Mutational analysis of a minibinder against shikimate kinase

The target is shikimate kinase from Cytophagia.

Target sequence: MQHLRLFLVGLAGSGKSTLGKQLAERLGAPFYDLDSQIENRVGMSIPEYFSQQGQANFRIQESECLNELIATQDSFVLATGGGAPCFHFNMDAMNEHGTTIYLDVNPGDLALRILEDGVENRPLLKSYDQQDLIAEIRAMKEKRQGFYQQAQIKIRDNQITVDMIVSELKSAGKL

Starting binder sequence: SSEERDEEFARRLRELYRRYKRRARADPEIDGAELYRAFVRDYEALVEAFAPGAPEESRRKYRRQARFAQKLFFILFLLP

Structure prediction before any mutation:
Amino acid sequence: MQHLRLFLVGLAGSGKSTLGKQLAERLGAPFYDLDSQIENRVGMSIPEYFSQQGQANFRIQESECLNELIATQDSFVLATGGGAPCFHFNMDAMNEHGTTIYLDVNPGDLALRILEDGVENRPLLKSYDQQDLIAEIRAMKEKRQGFYQQAQIKIRDNQITVDMIVSELKSAGKL
Amino acid sequence: SSEERDEEFARRLRELYRRYKRRARADPEIDGAELYRAFVRDYEALVEAFAPGAPEESRRKYRRQARFAQKLFFILFLLP
Repeated sequence: MQHLRLFLVGLAGSGKSTLGKQLAERLGAPFYDLDSQIENRVGMSIPEYFSQQGQANFRIQESECLNELIATQDSFVLATGGGAPCFHFNMDAMNEHGTTIYLDVNPGDLALRILEDGVENRPLLKSYDQQDLIAEIRAMKEKRQGFYQQAQIKIRDNQITVDMIVSELKSAGKL
Repeated sequence: SSEERDEEFARRLRELYRRYKRRARADPEIDGAELYRAFVRDYEALVEAFAPGAPEESRRKYRRQARFAQKLFFILFLLP
């Protein structure tokens, strides 16, 4: 298999980078993180770029970086930022040029992962803020769901594994 | 006490975060870059208000909590 482009989409915290690295290792393909590629391209962190240039310019850089990878690389596993599918026909481009995989983790589990990542931050994220966090994640999911659901492969689980992803790829005839 | 100082910092950071969340929700056309810069400025000021006289462990905690609040706000309201 010489032409395997896999694009992981989903909300922040869904495991795109961690599972993407593991999947790339399993398949013998390069791993890229789109946010890291954008940062390398613009020479600064995304928050710094956003502060200086705003969201519209960030989304242009995101789309250009995605299309450059597609144009220059035949095989990879790409972890995309949560908003990447939603702008500049990026979801269409990924579906046209490879296989999209939606990692569908429910908002409650995503909130728990965010909270666990910052144990010393619990005073900021007390139970009231926890329910508010879940609601914000749910709203974000609903806003983006129309794009994520265009993925060719959709995996809904609170604990997605590389084995599940490989199994779905095989079932869909993509491996 | 050190614990009382740490709890007061967290309370103030929580209030700051909620204030900026309300501003982001109240005006969908708000300049996100300017809002983000203002939030960073305000949390840095909060850390500076609490860092003098605090143990090194507390100072590291204040910076980590402020950065976490910044990251969370950026992800949920400014949509990278």

All structures here are predicted, and each effect comes from comparing computed interfaces rather than from measurement.

Relative to the starting design, K71→R/L79→I/P80→Y is likely neutral for binding. In the binder's third helix, R71 gains a salt bridge to target D117, while I79 loses the leucine's contact with target M140. The terminal Y80 trades a backbone hydrogen bond to target R59 for packing against target D35 and G81. Gains and losses may cancel, and the starting design is retained.

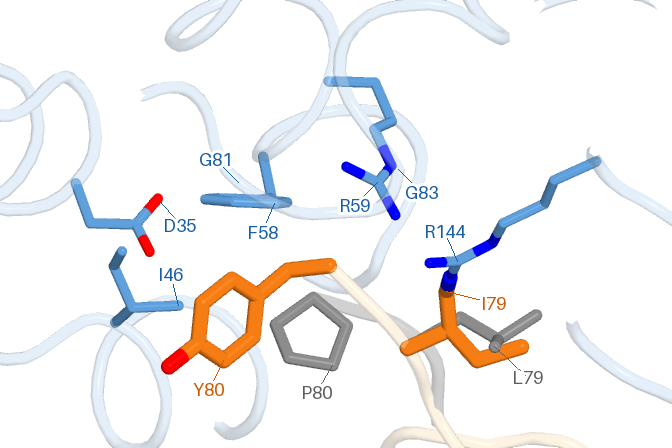
Binder mutations P80→Y and L79→I, with old side chains in gray, new ones in orange, and target residues including D35, R59 and G81 in blue. Only one of the repeated predictions is pictured each time, with dashes for its possible hydrogen bonds; the discussion ignores those that don't recur across predictions.

Here F77→A/L79→D is predicted to keep binding about steady. Alanine gives up the ring's contact with target E136, while aspartate forms a salt bridge with target R144, which may compensate. Neither mutation is kept.

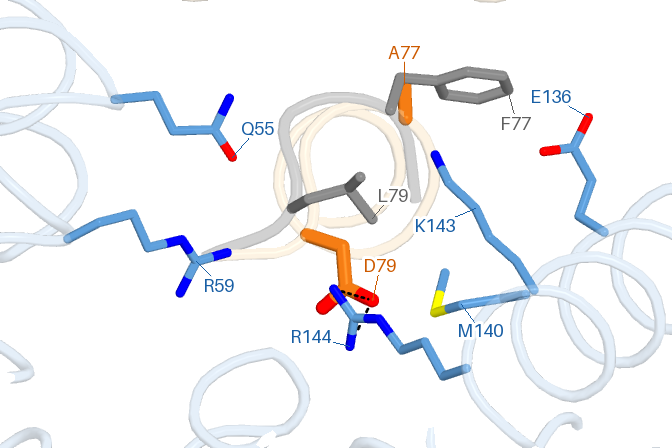
L79→D and F77→A with target R59, E136 and R144.

Within the binder, G32→D/L78→K decreases predicted affinity. L78 originally rests against target F50, which G32 in the second helix only grazes. The variant cannot be placed with confidence, so a poor match between charges and this aromatic surface is only an inference.

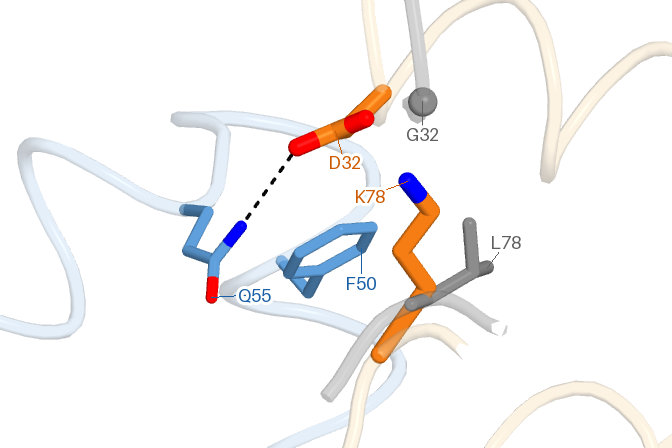
L78→K and G32→D with target F50 and Q55.

L72→I/F74→M is likely detrimental relative to the best design so far. Binder F74 covers a hydrophobic patch of target I46, P47 and F50, and L72 lightly meets target I114, L125 and L133. No reliable complex emerges to show which mutation is responsible.

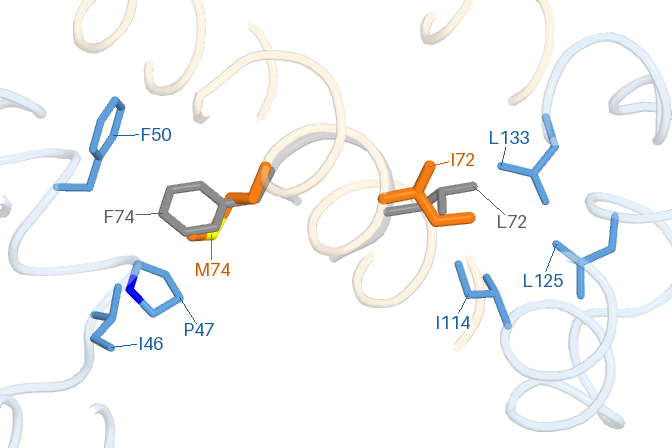
F74→M and L72→I with target I46, P47, F50 and L133.

In the next design, L72→I/L76→Y/L78→Q lowers modelled binding. Binder L76 had contacted target L133 and E136, and binder L78 target F50. Polar groups may suit these largely nonpolar contacts poorly, but the variant's placement is uncertain.

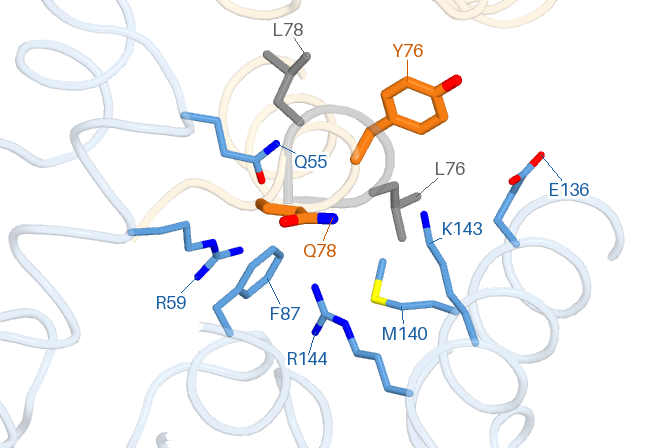
L78→Q and L76→Y, laid onto the earlier design's pose, with target Q55, E136 and M140.

The R14→I/F74→Y/F77→L change decreases computed affinity. In the first helix, R14 had hydrogen-bonded to the backbone of target P123, which an isoleucine side chain cannot do. The other mutations alter the rings facing target F50 and E136. Without a trustworthy structure, the cause remains open.

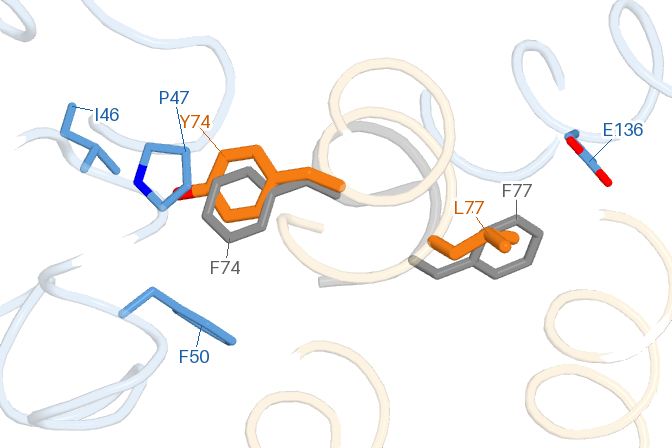
F74→Y and F77→L with target I46, P47, F50 and E136.

A33→Y/L78→V is likely detrimental to binding. Tyrosine may crowd the spot where alanine meets target S51, and valine may be too short to reach target F50, although this complex is also too uncertain to confirm either idea.

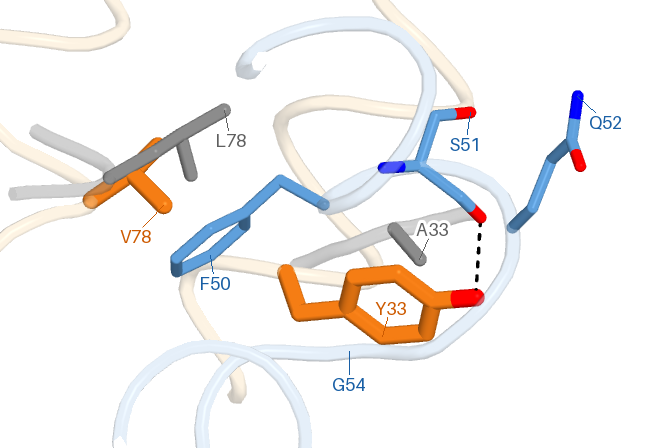
A33→Y and L78→V with target F50 and S51.

Here R14→H/A69→I leaves predicted binding roughly level. Histidine shifts the hydrogen bond from the backbone of target P123 to that of S127 and lies against target Y128, plausibly replacing what arginine supplied. I69 loses a marginal contact with target L124. The starting design still stands.

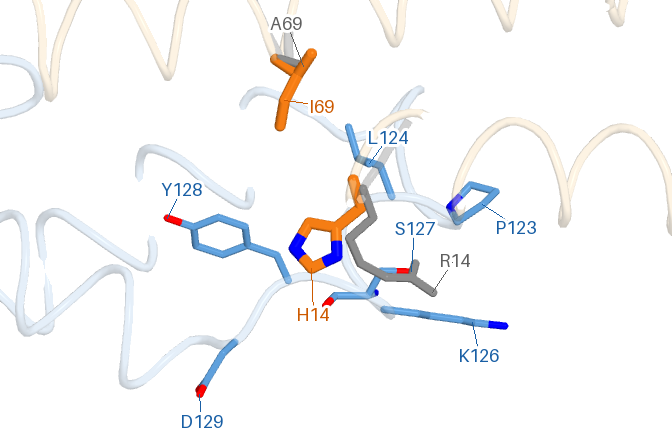
R14→H and A69→I with target P123, L124, S127 and Y128.

Within the binder, L76→F/F77→A/P80→Q increases predicted affinity. F76 keeps the leucine's contacts with target L133 and E136 and also reaches I114, I137 and M140, suggesting that the larger ring fills a hydrophobic pocket. A77 loses contact with target E136, and Q80 moves its backbone hydrogen bond from target R59 to Q55. Their contributions cannot be separated, and all three mutations are carried forward.

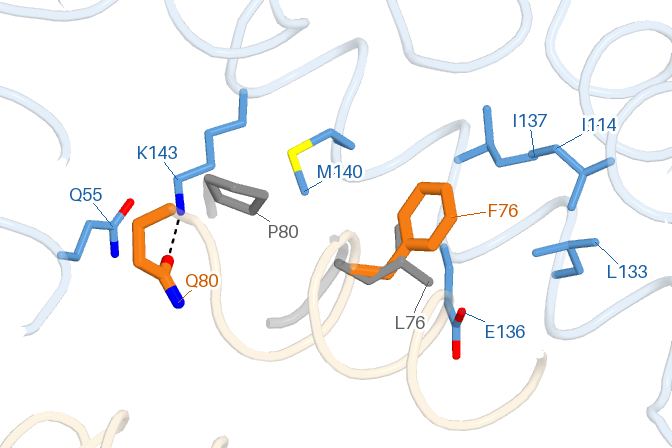
P80→Q and L76→F, with the old binder laid onto the new pose, beside target Q55, I114, L133, I137 and M140.

Relative to this new best design, D6→E/R18→Q/L79→A is likely detrimental. Binder position 6 makes no stable contact, and position 18 only brushes target D132 before and after. A79 gains a backbone hydrogen bond to target R144 but gives up the leucine's packing on target F50 and F58, a plausible source of the loss.

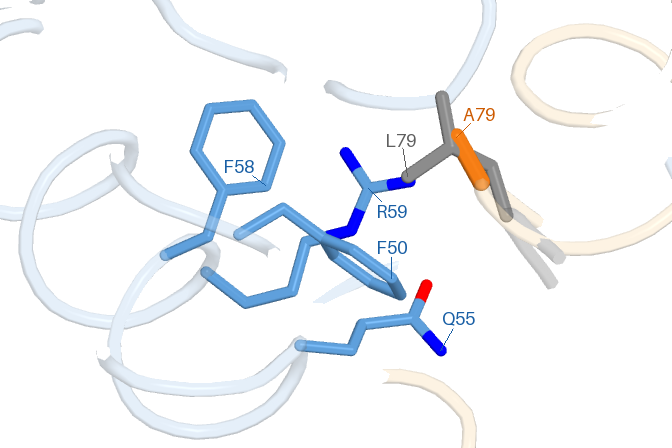
L79→A with target F50, Q55, F58 and R59.

Here R14→N/G32→F lowers expected binding. F32 now lies against target F50, but N14 exchanges a salt bridge with target D132 and contact with Y128 for a hydrogen bond to target D129. Binder L78 and Q80 also lose their hydrogen bonds to target Q55. These losses appear to outweigh the added packing.

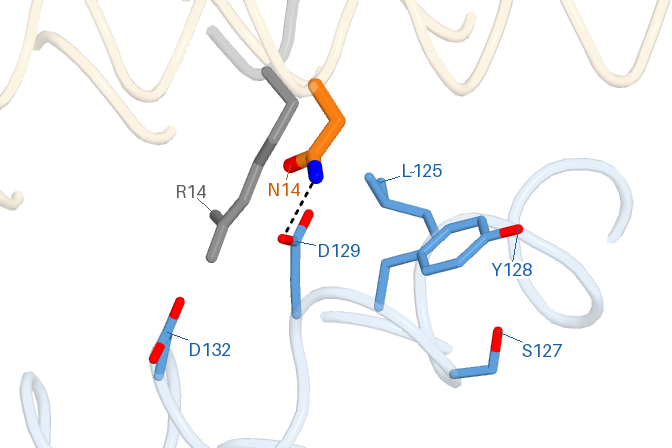
R14→N with target Y128, D129 and D132.

The L13→H/F74→M change scarcely alters predicted affinity and is not kept. H13 loses contact with target L124, and M74 holds target P47 and F50 but not I46. New packing by binder Y36 and F68 may compensate. Methionine thus seems a tolerable hydrophobic substitute in this background.

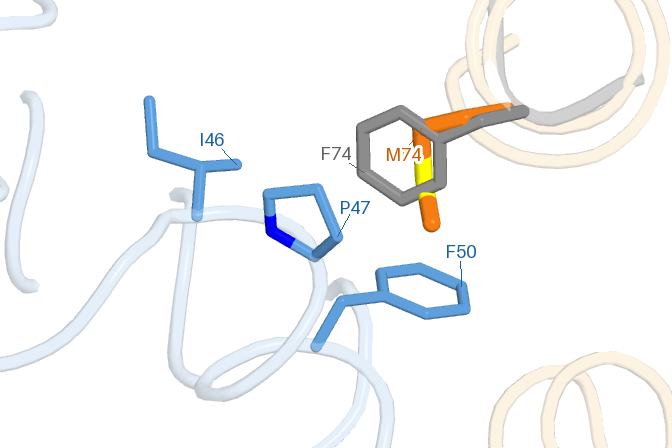
F74→M with target I46, P47 and F50.

F76→D/L79→F is likely to be strongly detrimental relative to the best design so far. No dependable binding mode is found. A carboxylate would be costly to bury among target I114, L133, I137 and M140, especially beside the acidic E136, though the larger residue at binder position 79 may also contribute.

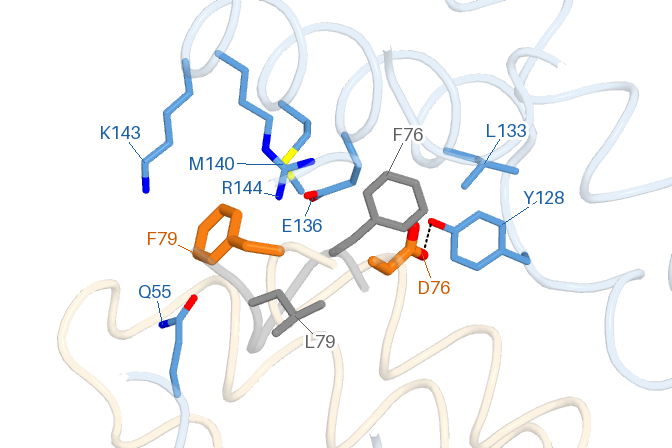
L79→F and F76→D with target L133, E136, M140 and R144.

Here K21→R/L79→D raises predicted binding, and both mutations are carried forward. R21 forms salt bridges with target D132 and E136, where lysine paired only with E136. D79 leaves target F50 and F58 to pair with target K143 and R144. Charge complementarity is a reasonable explanation, but L79→D appeared earlier in a neutral design, so any benefit may depend on its surroundings.

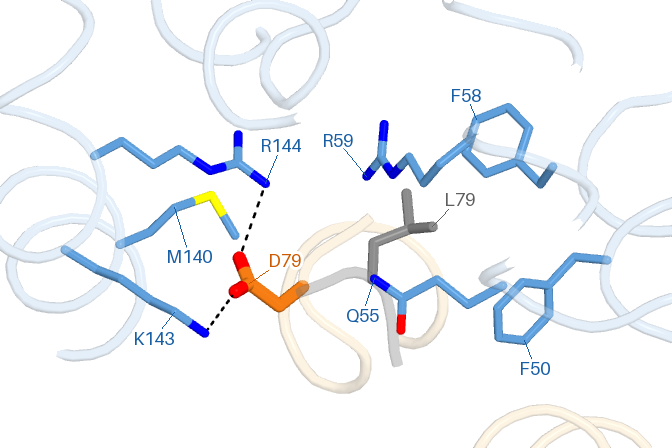
L79→D with target F50, F58, K143 and R144.

Within the binder, R14→K/R25→I sharply decreases computed affinity. K14 contacts target Y128 but loses the hydrogen bond to target P123 and the salt bridge to D129, while I25 loses the salt bridge to target E136. New polar contacts from binder Y17, R18 and D79 apparently fail to replace these arginine anchors.

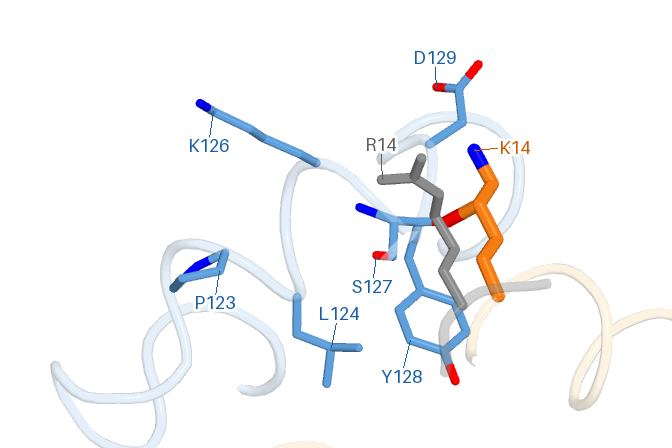
R14→K with target P123, Y128 and D129.

R63→E/A66→G is likely beneficial relative to the best design so far, and is adopted. Neither third-helix position touches the target steadily, before or after, so direct contacts do not explain the gain. Elsewhere, binder L72, A77 and L78 gain packing on target L133, F50 and F58, respectively, while other contacts lapse, including that of binder F76 with target I114.

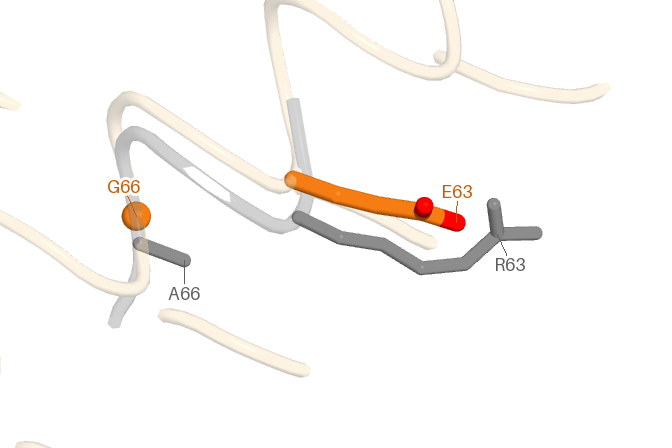
R63→E and A66→G, with no target residue close enough to be drawn.

Here Y36→V/F76→H greatly lowers modelled binding. V36 keeps target F50 and S51 but no longer reaches P47. H76 touches only target I114, abandoning L133, E136, I137 and M140. The smaller side chains appear to weaken both hydrophobic regions at once.

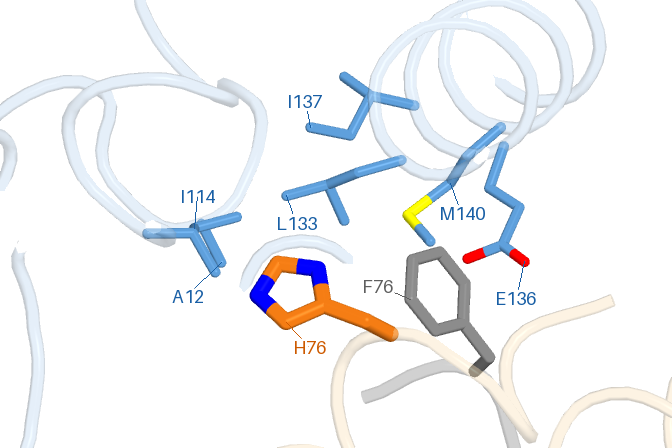
F76→H with target I114, L133, I137 and M140.

The R37→K/F76→H change greatly decreases predicted affinity. K37 still touches target S51 but loses the hydrogen bond to its backbone. H76 contacts target I114, L133 and I137 but misses E136 and M140. Both histidine designs suggest that this pocket disfavors a smaller, polar ring, although neither isolates the mutation.

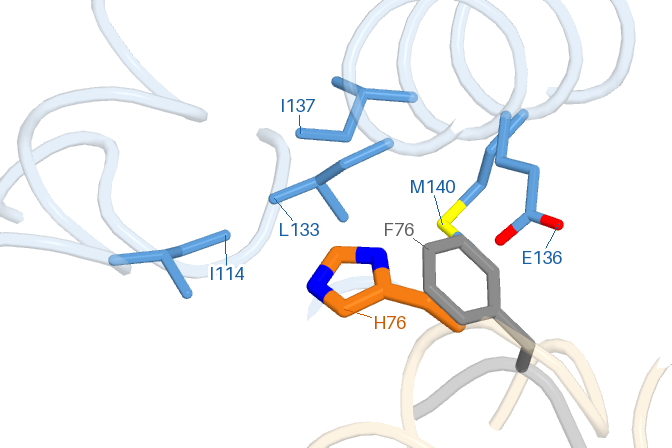
F76→H with target I114, L133, E136, I137 and M140.

The best design overall carries K21→R/R63→E/A66→G/L76→F/F77→A/L79→D/P80→Q. It is predicted to bind far better than the starting design, with a confidently modelled interface.

Final binder sequence: SSEERDEEFARRLRELYRRYRRRARADPEIDGAELYRAFVRDYEALVEAFAPGAPEESRRKYERQGRFAQKLFFIFALDQ

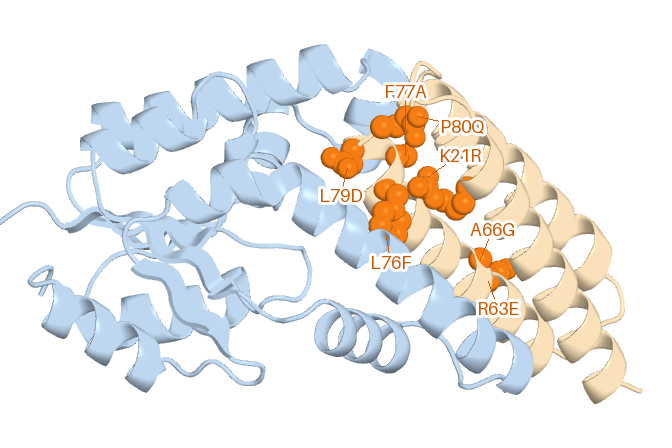
The final complex, with the target in pale blue, the binder in pale orange and side chains that differ from the start as orange spheres.

The predictions favor a binder that covers two hydrophobic regions of this target. Phenylalanine at binder position 76, flanked by L72 and I75, suits the surface formed by target L133, I137 and M140. Binder A33, Y36, F74, A77 and L78 gather around target F50, with aromatic or sizeable nonpolar side chains at 36, 74 and 78 and small ones at 33 and 77. Around these regions, the predictions favor complementary charges and hydrogen bonds: arginines at binder positions 14, 21 and 25 facing target D129 and E136, arginine at 64 facing target E120, arginine at 37 reaching the backbone of target S51, and aspartate at 79 facing target K143 and R144.

Because mutations always come in groups, single-position preferences remain inferences. With that caution, the predictions argue against polar or charged side chains at binder position 76, shorter or polar ones at 78, isoleucine at 72, and removing the first helix's salt bridges to the target's acidic surface.